The target is an anti-anti-sigma factor from Micromonospora, one of a family of bacterial regulators that act by binding an anti-sigma factor. The site studied here poses a mixed chemical problem. An exposed strand offers backbone groups that a binder strand can pair with, and beside it lies a greasy patch of valine, leucine and cysteine. Around that patch sits a dense ring of charge, mostly arginines, with aspartates and glutamates scattered among them. A binder has to fill the greasy part without burying unpaired charge, and has to meet each charged residue with a suitable partner.

All structures and outcomes below were computed by a structure prediction model; no assay has measured binding.

Target sequence: MTPPPPPRRLALVEVRIDEDDLHQLRETRACLDRLLALRPGRVEVDLSGCRRLDLAALHLLRDVHRRLAEVRAVLAVRAADPEVRRSLRAAGLEPSLPAPADQEGRVR

The starting design was a 72-residue minibinder, and it served as the first current lead.

Starting binder sequence: MRRRRRRLYAIIYYPDEGLVYALMGGEEPELLGRLPREYVEEFMRRVREREPESLEELERILEEVKREYRRR

In the starting model, the binder's first strand, Tyr9 to Tyr14, ran along the target's Leu12 to Arg16. Binder Ala10 and Ile12 faced the greasy patch, while binder Arg7, Asp16, Arg48 and Glu51 dealt with the charged rim.

## Trial 1: I11V/Y13W

Both substitutions fell on the binder's first strand. Ile11 paired through its backbone with the target's Glu14, and Tyr13 did the same with Leu12. I11V/Y13W likely made the binder a looser one than the current lead, which stayed in place. Both backbone pairings survived in the model, and Trp13 also lay against the target's Leu12 and Glu14. The extra contact did not bring a predicted gain; perhaps the bulkier ring fitted poorly beside a charged glutamate.

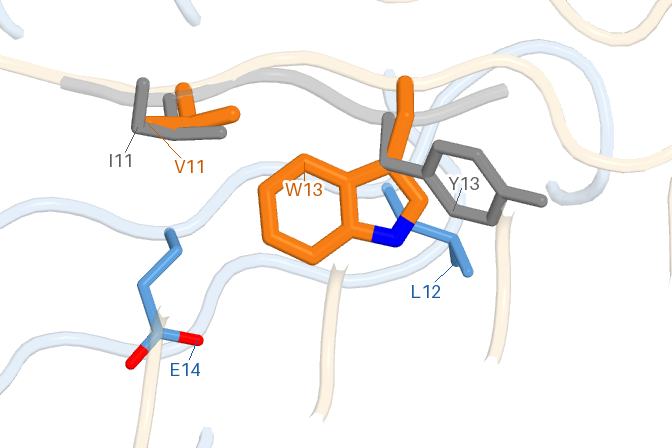
Close-up of Y13W and I11V, with the old side chains in gray, the new ones in orange and the target's Leu12 and Glu14 in blue. The close-ups each come from a single predicted structure, whose polar contacts are dashed; the text goes by what most predictions agree on, which may be fewer bonds.

## Trial 2: A10R/R37Y/R48Y

Binder Ala10 sat against the target's Val15 and Leu35. Arg37, on the helix, had no steady partner, and Arg48, further along it, formed a salt bridge with Glu14 while lying close to the like-charged Arg78. By the model's reckoning, the A10R/R37Y/R48Y variant was a much weaker binder than the current lead, which was kept. The interface could not be placed reliably, so no new contacts can be read. A long, charged arginine facing Val15 and Leu35 is one plausible cause, and the lost charge at position 48 is another.

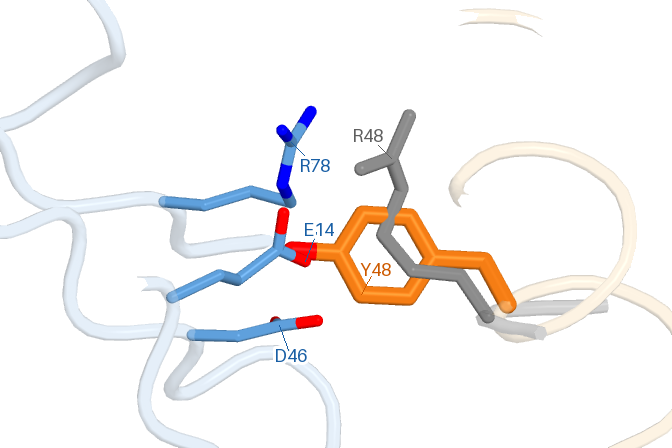
Close-up of R48Y, the variant laid onto the earlier design's pose, with the target's Glu14, Asp46 and Arg78.

## Trial 3: Y14E/R48I

Binder Tyr14, at the end of the first strand, rested on the target's Ala11. Arg48 again held the salt bridge with Glu14. The Y14E/R48I variant should bind the target far less tightly than the current lead, which was retained. Once more the model gave no dependable interface. Isoleucine cannot pair with Glu14 as arginine did, which may have contributed, but the trial does not separate the two substitutions.

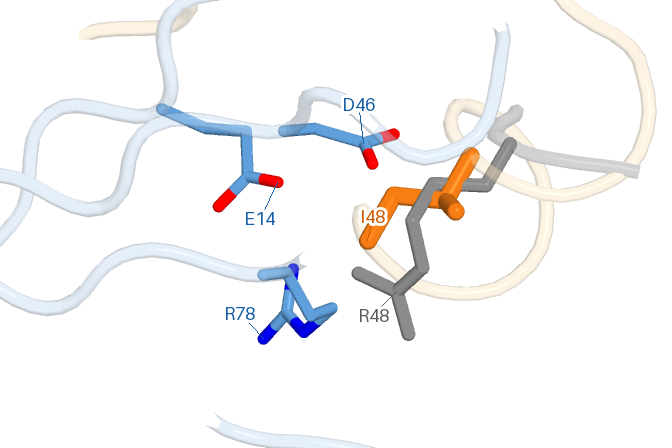
Close-up of R48I, with the target's Glu14, Asp46 and Arg78.

## Trial 4: A10R/E27K

Here the arginine at position 10 returned, this time with a change at binder Glu27, a loop residue lying against the target's Arg34. In silico, the A10R/E27K variant's affinity declined sharply relative to the current lead, which was unchanged. The variant's interface was too uncertain to interpret. Both substitutions put positive charge where it looked unwelcome: one facing the greasy patch, the other near an arginine.

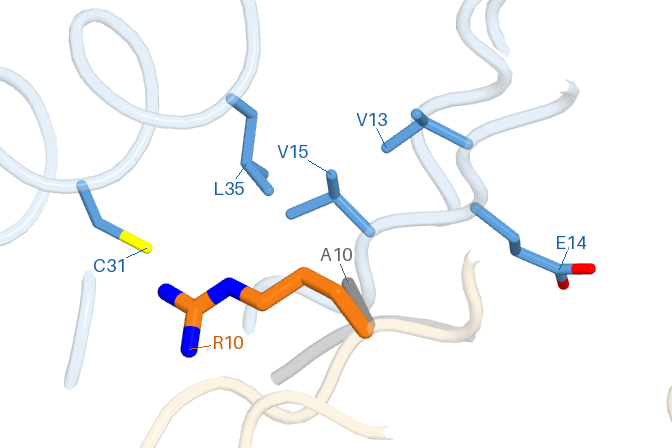
Close-up of A10R, with the target's Val13, Glu14, Val15, Cys31 and Leu35.

## Trial 5: L8V/L23R/E27D

Binder Leu8 made slight contact with the target's Arg16, Leu23 on the second strand grazed Cys31 and Leu35, and Glu27 lay against Arg34. L8V/L23R/E27D likely made the binder looser than the current lead, which was not replaced. Val8 and Asp27 had no steady contacts, and Arg23 ended up against Arg34. Setting two positive charges side by side, in place of a leucine near the greasy patch, is the likeliest fault visible in the model.

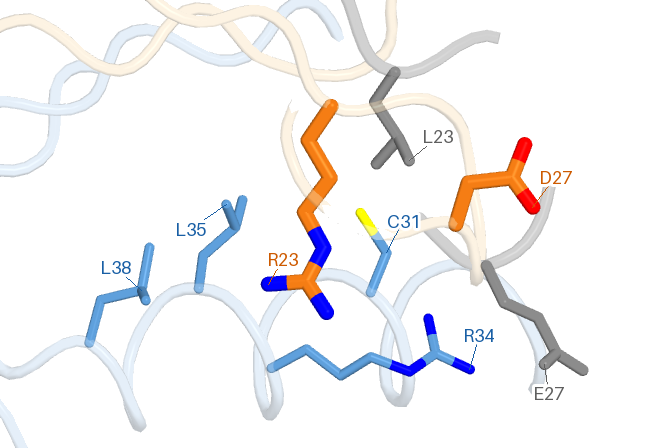
Close-up of L23R and E27D, with the target's Cys31, Arg34, Leu35 and Leu38.

## Trial 6: A10K/E51T

Binder Ala10 still covered the target's Val15 and Leu35, and Glu51, in a loop, made a salt bridge with Arg16. By the model's reckoning, the A10K/E51T variant was a much weaker binder than the current lead, which stayed. The pose shifted. Lys10 reached Val15, Cys31 and Leu35, and Leu8 moved against Asp21, but Thr51 only grazed Arg16 and binder Arg7 lost its salt bridges with Asp18 and Asp21. Lysine's charge probably suited those nonpolar neighbours badly, whatever contact it made.

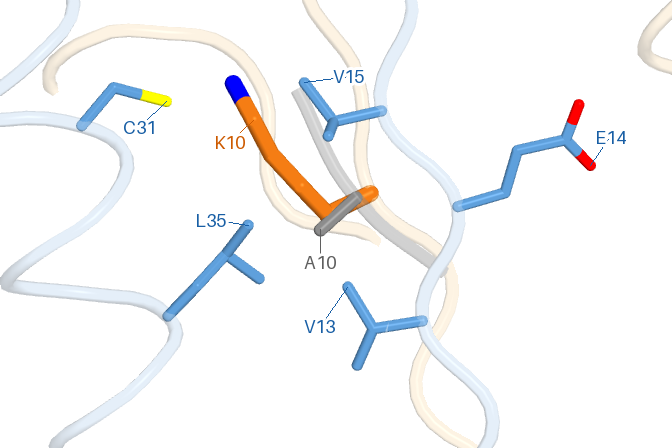
Close-up of A10K, the old binder laid onto the new pose, with the target's Val13, Glu14, Val15, Cys31 and Leu35.

## Trial 7: A10V/D16S

This trial kept position 10 nonpolar but made it larger, and also changed binder Asp16, a loop residue lying against the target's Arg9. The A10V/D16S variant should bind the target less tightly than the current lead, which was carried on unchanged. Val10 kept Val15 and Leu35, yet the pose moved: Ile12 lost Leu35 and Leu38, Arg7 lost its salt bridge with Asp21, and Tyr9 came to lie on Arg16. Ser16 merely grazed Pro7. The added bulk at position 10 may have displaced the strand, though the serine's part cannot be excluded.

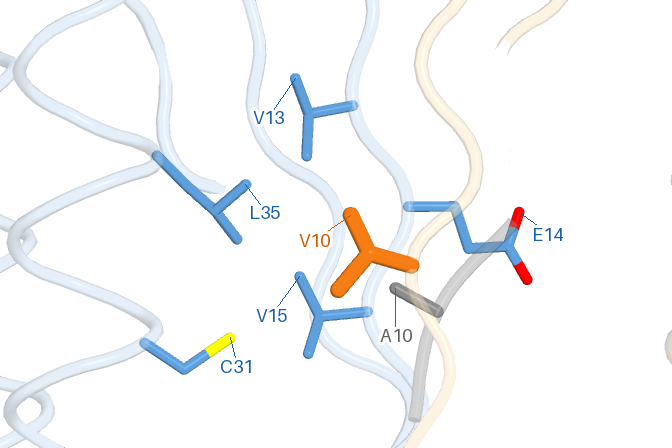
Close-up of A10V, with the target's Val13, Glu14, Val15, Cys31 and Leu35.

## Trial 8: R4Q/E51K

Binder Arg4, near the start of the chain, had no steady contact. Glu51 held its salt bridge with the target's Arg16. In silico, the R4Q/E51K variant's affinity improved over the current lead, and the variant became the new lead. Gln4 still touched nothing, and Lys51 sat close to Arg16 with the same charge, which does not explain a gain. Elsewhere, Asp16's side chain hydrogen-bonded to the backbone of Arg9, and Glu17 formed a salt bridge with Arg8. These acid-to-arginine contacts may account for the improvement.

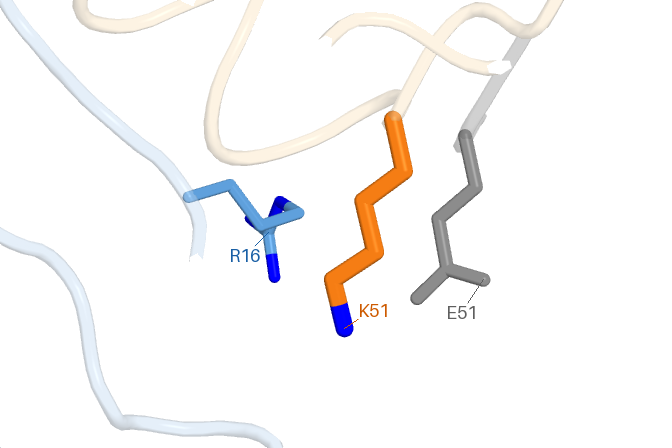
Close-up of E51K, with the target's Arg16.

## Trial 9: Y14W/D16N/R37K

In the new lead, binder Tyr14 lay on the target's Ala11, Asp16 held Arg9 by salt bridge and hydrogen bond, and Arg37 sat close to Arg9 with like charge. Y14W/D16N/R37K likely made the binder a much looser one than the current lead, which stayed. Trp14 kept Ala11, but Asn16 scarcely met Arg8, Lys37 had no steady contact, and the contacts of Pro15 with Arg9 and Glu17 with Arg8 vanished. A backbone hydrogen bond from Pro52 to Arg16 was new. Asparagine lacks the negative charge that had paired with Arg9, a probable part of the loss.

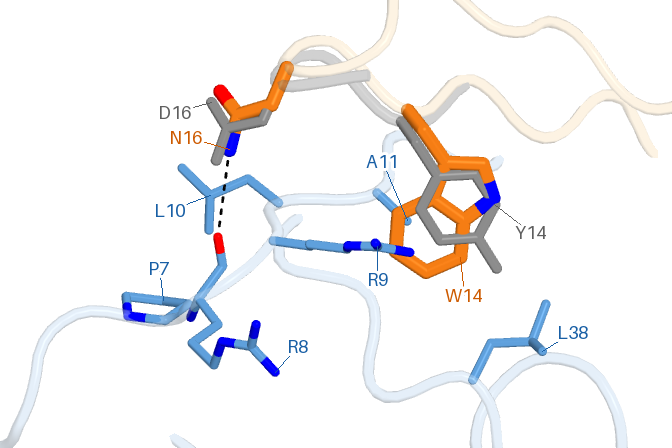
Close-up of Y14W and D16N, with the target's Pro7, Arg8, Arg9, Leu10, Ala11 and Leu38.

## Trial 10: I11N/I12M/R48W

Binder Ile11 paired by backbone with the target's Glu14, Ile12 filled the space by Val13, Leu35 and Leu38, and Arg48 bridged to Glu14. By the model's reckoning, the I11N/I12M/R48W variant was a far weaker binder than the current lead, which was kept. No trustworthy interface emerged. Tryptophan cannot replace arginine's charge beside Glu14, but the strand changes could matter as much.

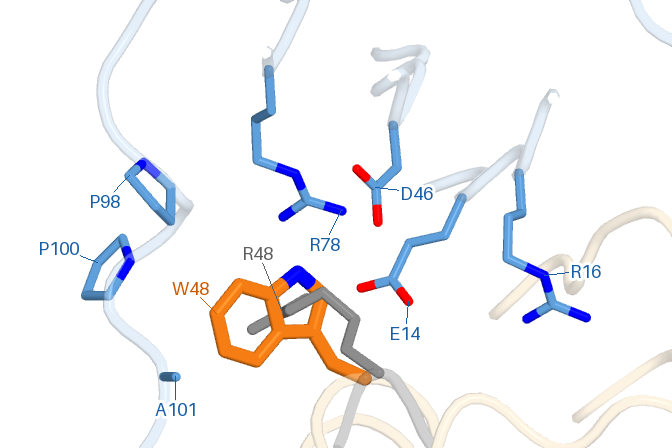
Close-up of R48W, with the target's Glu14, Arg16, Asp46, Arg78, Pro98, Pro100 and Ala101.

## Trial 11: R7Y/Y13N/R48Y

Binder Arg7 hydrogen-bonded to the backbone of the target's Arg16 and made salt bridges with Asp18 and Asp21. Tyr13 paired by backbone with Leu12, and Arg48 bridged to Glu14. The R7Y/Y13N/R48Y variant should bind the target far less tightly than the current lead, which remained. The modelled interface was again unreliable. Two arginines facing acids had been replaced by neutral tyrosines, a likely cost in charge pairing.

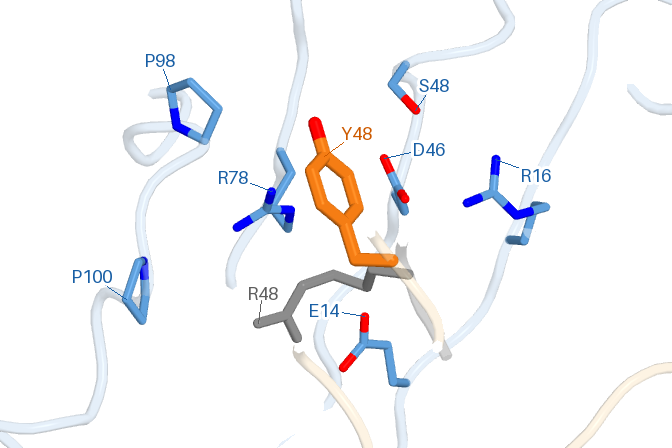
Close-up of R48Y, the variant laid onto the earlier design's pose, with the target's Glu14, Arg16, Asp46, Ser48, Arg78, Pro98 and Pro100.

## Trial 12: A10L/E41Y/R48D

Binder Ala10 covered the target's Val15 and Leu35, helix residue Glu41 had no steady contact, and Arg48 bridged to Glu14. In silico, the A10L/E41Y/R48D variant's affinity dropped steeply relative to the current lead, which was not displaced. The model could not settle on an interface. Aspartate near Glu14 would set like charges together, and leucine is much larger than alanine; either could have hurt.

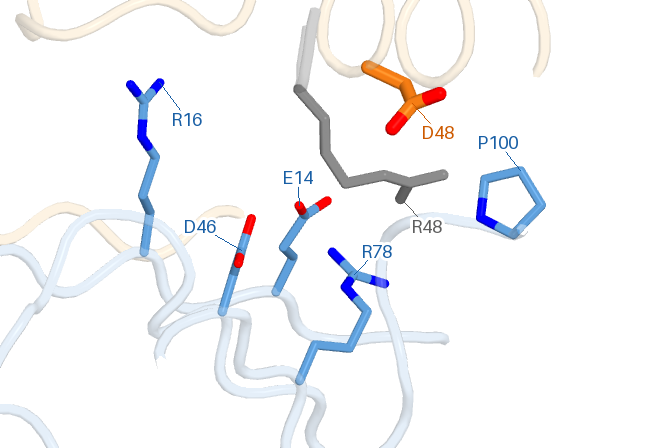
Close-up of R48D, with the target's Glu14, Arg16, Asp46, Arg78 and Pro100.

## Trial 13: I11Y/R37E/M44R

Binder Ile11 met the target's Glu14 through its backbone, Arg37 faced the like-charged Arg9, and Met44, on the helix, touched Glu14 lightly. I11Y/R37E/M44R likely made the binder tighter than the current lead, and it took over that role. Tyr11 kept the backbone pairing and added a side-chain hydrogen bond to Glu14. Glu37 formed a salt bridge with Arg9. Arg44 bridged to Glu14 and Glu44 and lay on Leu12, though near Arg42 and Arg78. Lys51 also hydrogen-bonded to Ser48, and Pro52's backbone to Arg16. Better matching of charge and polarity probably helped, but the three substitutions were not tested apart.

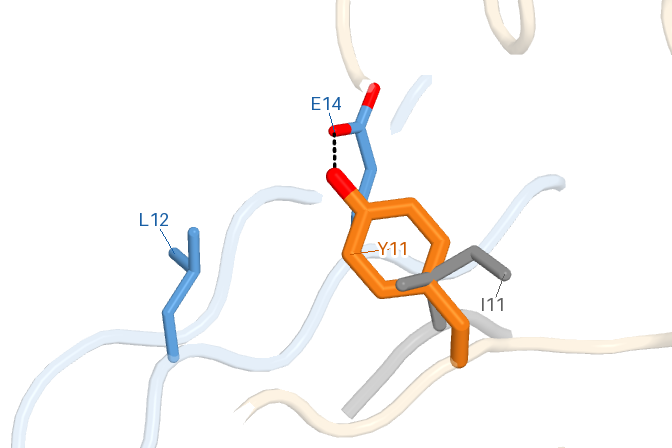
Close-up of I11Y, with the target's Leu12 and Glu14.

## Trial 14: Q4R/L23M/K51R

Binder Gln4 touched nothing, Leu23 lay against the target's Cys31 and Leu35, and Lys51 rested on Arg16 and hydrogen-bonded to Ser48. By the model's reckoning, the Q4R/L23M/K51R variant was about as good a binder as the current lead, which was nevertheless kept. Arg4 stayed idle and Met23 kept both greasy contacts. Arg51 gained salt bridges with Asp18 and Asp46 but lost Ser48 and sat near Arg16, so gains and losses may have cancelled.

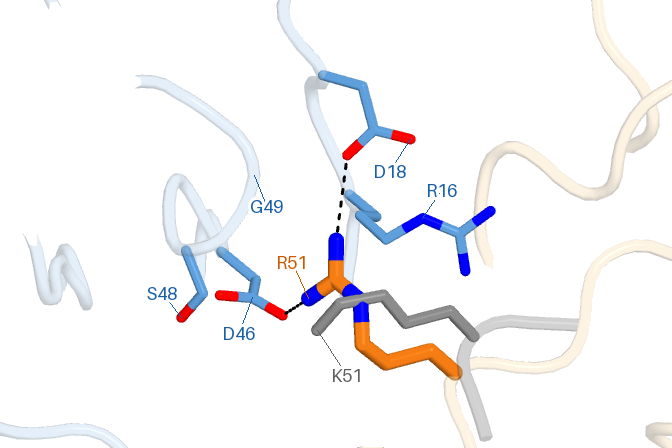
Close-up of K51R, with the target's Arg16, Asp18, Asp46, Ser48 and Gly49.

## Trial 15: R7K/E17K/L23I

Binder Arg7 bonded to the backbone of the target's Arg16 and bridged to Asp21, Glu17 bridged to Arg8, and Leu23 covered Cys31 and Leu35. The R7K/E17K/L23I variant should bind the target less tightly than the current lead, which held. Lys7 only skimmed Asp21, Lys17 had no steady contact, and Ile23 kept Leu35 alone. Ile12 also lost Leu35, while Pro15 gained Leu10. Reversing the charge opposite Arg8 is a likely contributor.

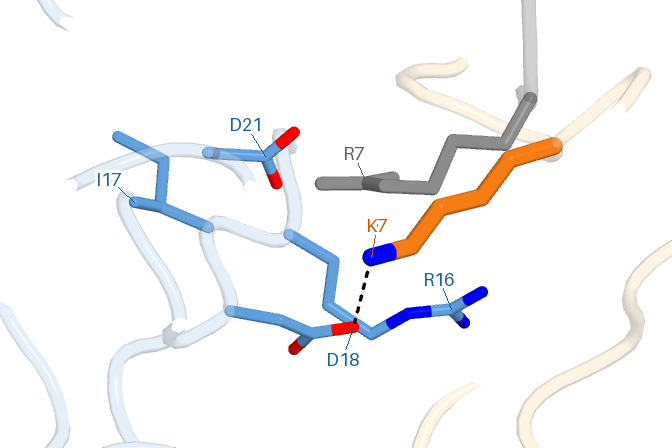
Close-up of R7K, with the target's Arg16, Ile17, Asp18 and Asp21.

## Trial 16: P15E/K51R

Binder Pro15, in the loop after the first strand, lay on the target's Arg9. Lys51 held Arg16 and Ser48 as before. In silico, the P15E/K51R variant's affinity fell far below that of the current lead, which stayed. Glu15 turned up against Leu10, Arg51 touched Arg16 only lightly, and the contacts of Asp16 and Glu37 with Arg9, and of Glu17 with Arg8, were lost or reduced. A charged glutamate against a leucine is a poor match, and K51R had been tolerated in Trial 14, so suspicion leans towards P15E without settling on it.

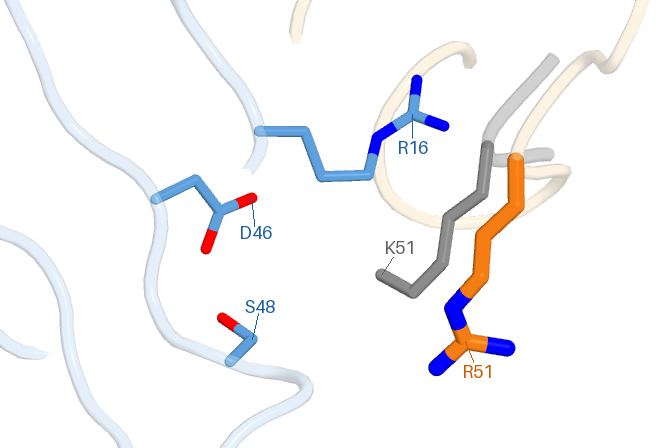
Close-up of K51R, with the target's Arg16, Asp46 and Ser48.

## Trial 17: R6Q/Y13R/D16N

Binder Arg6 lay against the target's Glu27, Tyr13 paired by backbone with Leu12, and Asp16 held Arg9. R6Q/Y13R/D16N likely made the binder a far looser one than the current lead, which was retained. The pose shifted, Gln6 and Asn16 lost steady contact, and Arg13 grazed Leu10, Ala11 and Leu12 without the backbone bond. Tyr9 lost its pairing with Arg16 and its contact with Cys31, and Ala10 lost Val15. Removing the charges that faced Glu27 and Arg9 probably weakened the hold.

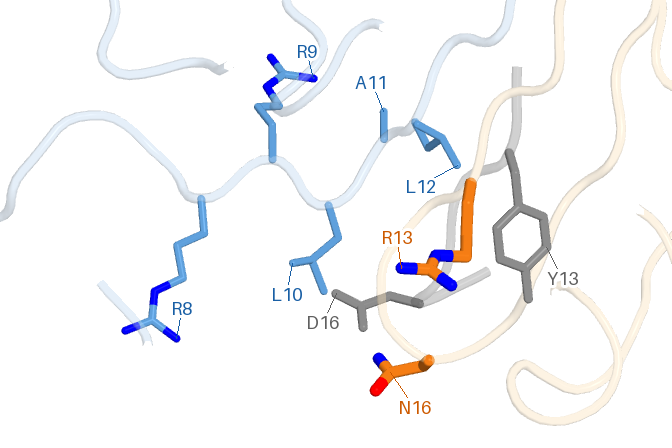
Close-up of Y13R and D16N, with the target's Arg8, Arg9, Leu10, Ala11 and Leu12.

## Trial 18: A10G/Y11R/E17A

Binder Ala10 covered the target's Val15 and Leu35, Tyr11 hydrogen-bonded to Glu14, and Glu17 bridged to Arg8. By the model's reckoning, the A10G/Y11R/E17A variant was a much weaker binder than the current lead, which did not change. Its interface could not be resolved with any certainty. Glycine offers no side chain to cover the greasy patch and alanine no charge for Arg8, so either may have contributed.

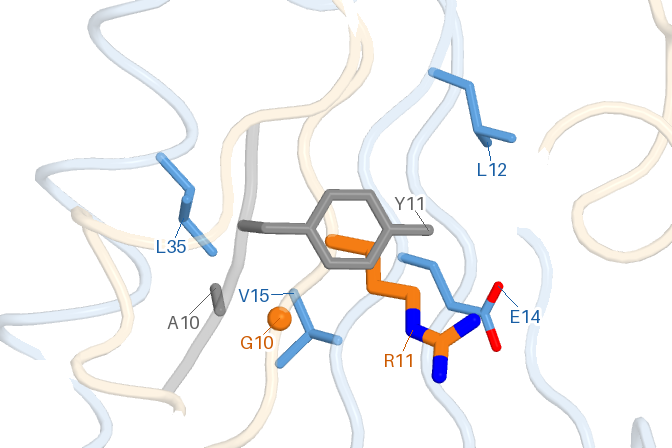
Close-up of Y11R and A10G, with the target's Leu12, Glu14, Val15 and Leu35.

## Trial 19: Y13H/K51R

Binder Tyr13 paired by backbone with the target's Leu12, and Lys51 met Arg16 and Ser48. The Y13H/K51R variant should bind the target far less tightly than the current lead, which was kept. His13 preserved the backbone pairing, Arg51 made only light contact with Arg16 and Ser48, and Arg48 no longer lay on Arg78. These changes seem too small to explain so large a predicted drop.

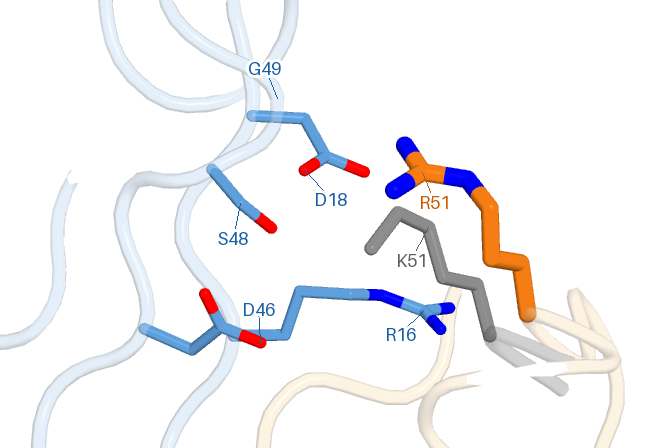
Close-up of K51R, with the target's Arg16, Asp18, Asp46, Ser48 and Gly49.

## The final lead

The best design overall was the one from Trial 13, carrying R4Q/I11Y/R37E/M44R/E51K relative to the start. It was predicted to bind far more strongly than the starting design, with a confidently modelled interface.

Final binder sequence: MRRQRRRLYAYIYYPDEGLVYALMGGEEPELLGRLPEEYVEEFRRRVRERKPESLEELERILEEVKREYRRR

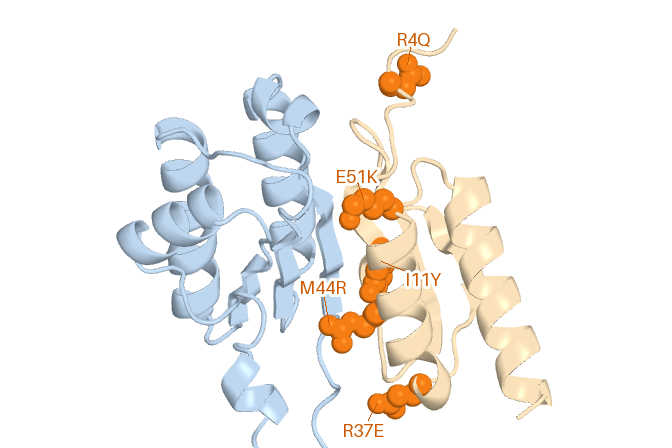
The whole final complex, with the target in pale blue, the binder in pale orange and the side chains that differ from the start as orange spheres.

## What this target wants from a binder

The predictions favor a first strand that pairs with the target's Leu12, Glu14 and Arg16 and keeps small or greasy side chains towards Val13, Val15, Cys31, Leu35 and Leu38. Binder position 10 seems to want alanine: every variant with arginine, lysine, valine, leucine or glycine there fared worse, though always alongside other substitutions. Ile12 and a nonpolar residue at position 23 fit the same patch; methionine at 23 was tolerated.

At position 11, tyrosine suits Glu14 and belonged to a winning combination. At position 13, tyrosine is the safe choice, since tryptophan, asparagine, arginine and histidine all appeared in weaker variants.

The rim calls for opposite charges. Acids at binder positions 16, 17 and 37 face Arg8 and Arg9, while arginines at 7 and 44 face Asp21, Glu14 and Glu44. Arg48 is best left alone, as every variant that replaced it was predicted much weaker, though never on its own. Position 51 is less simple: lysine came in with a gain despite nearby Arg16, and arginine did equally well in one combination.

What to avoid is charge against the greasy patch, bulk at position 10, and neutral or like-charged residues where a salt bridge already stands. Most substitutions were tested in groups, so these remain leanings of the model, not proven rules.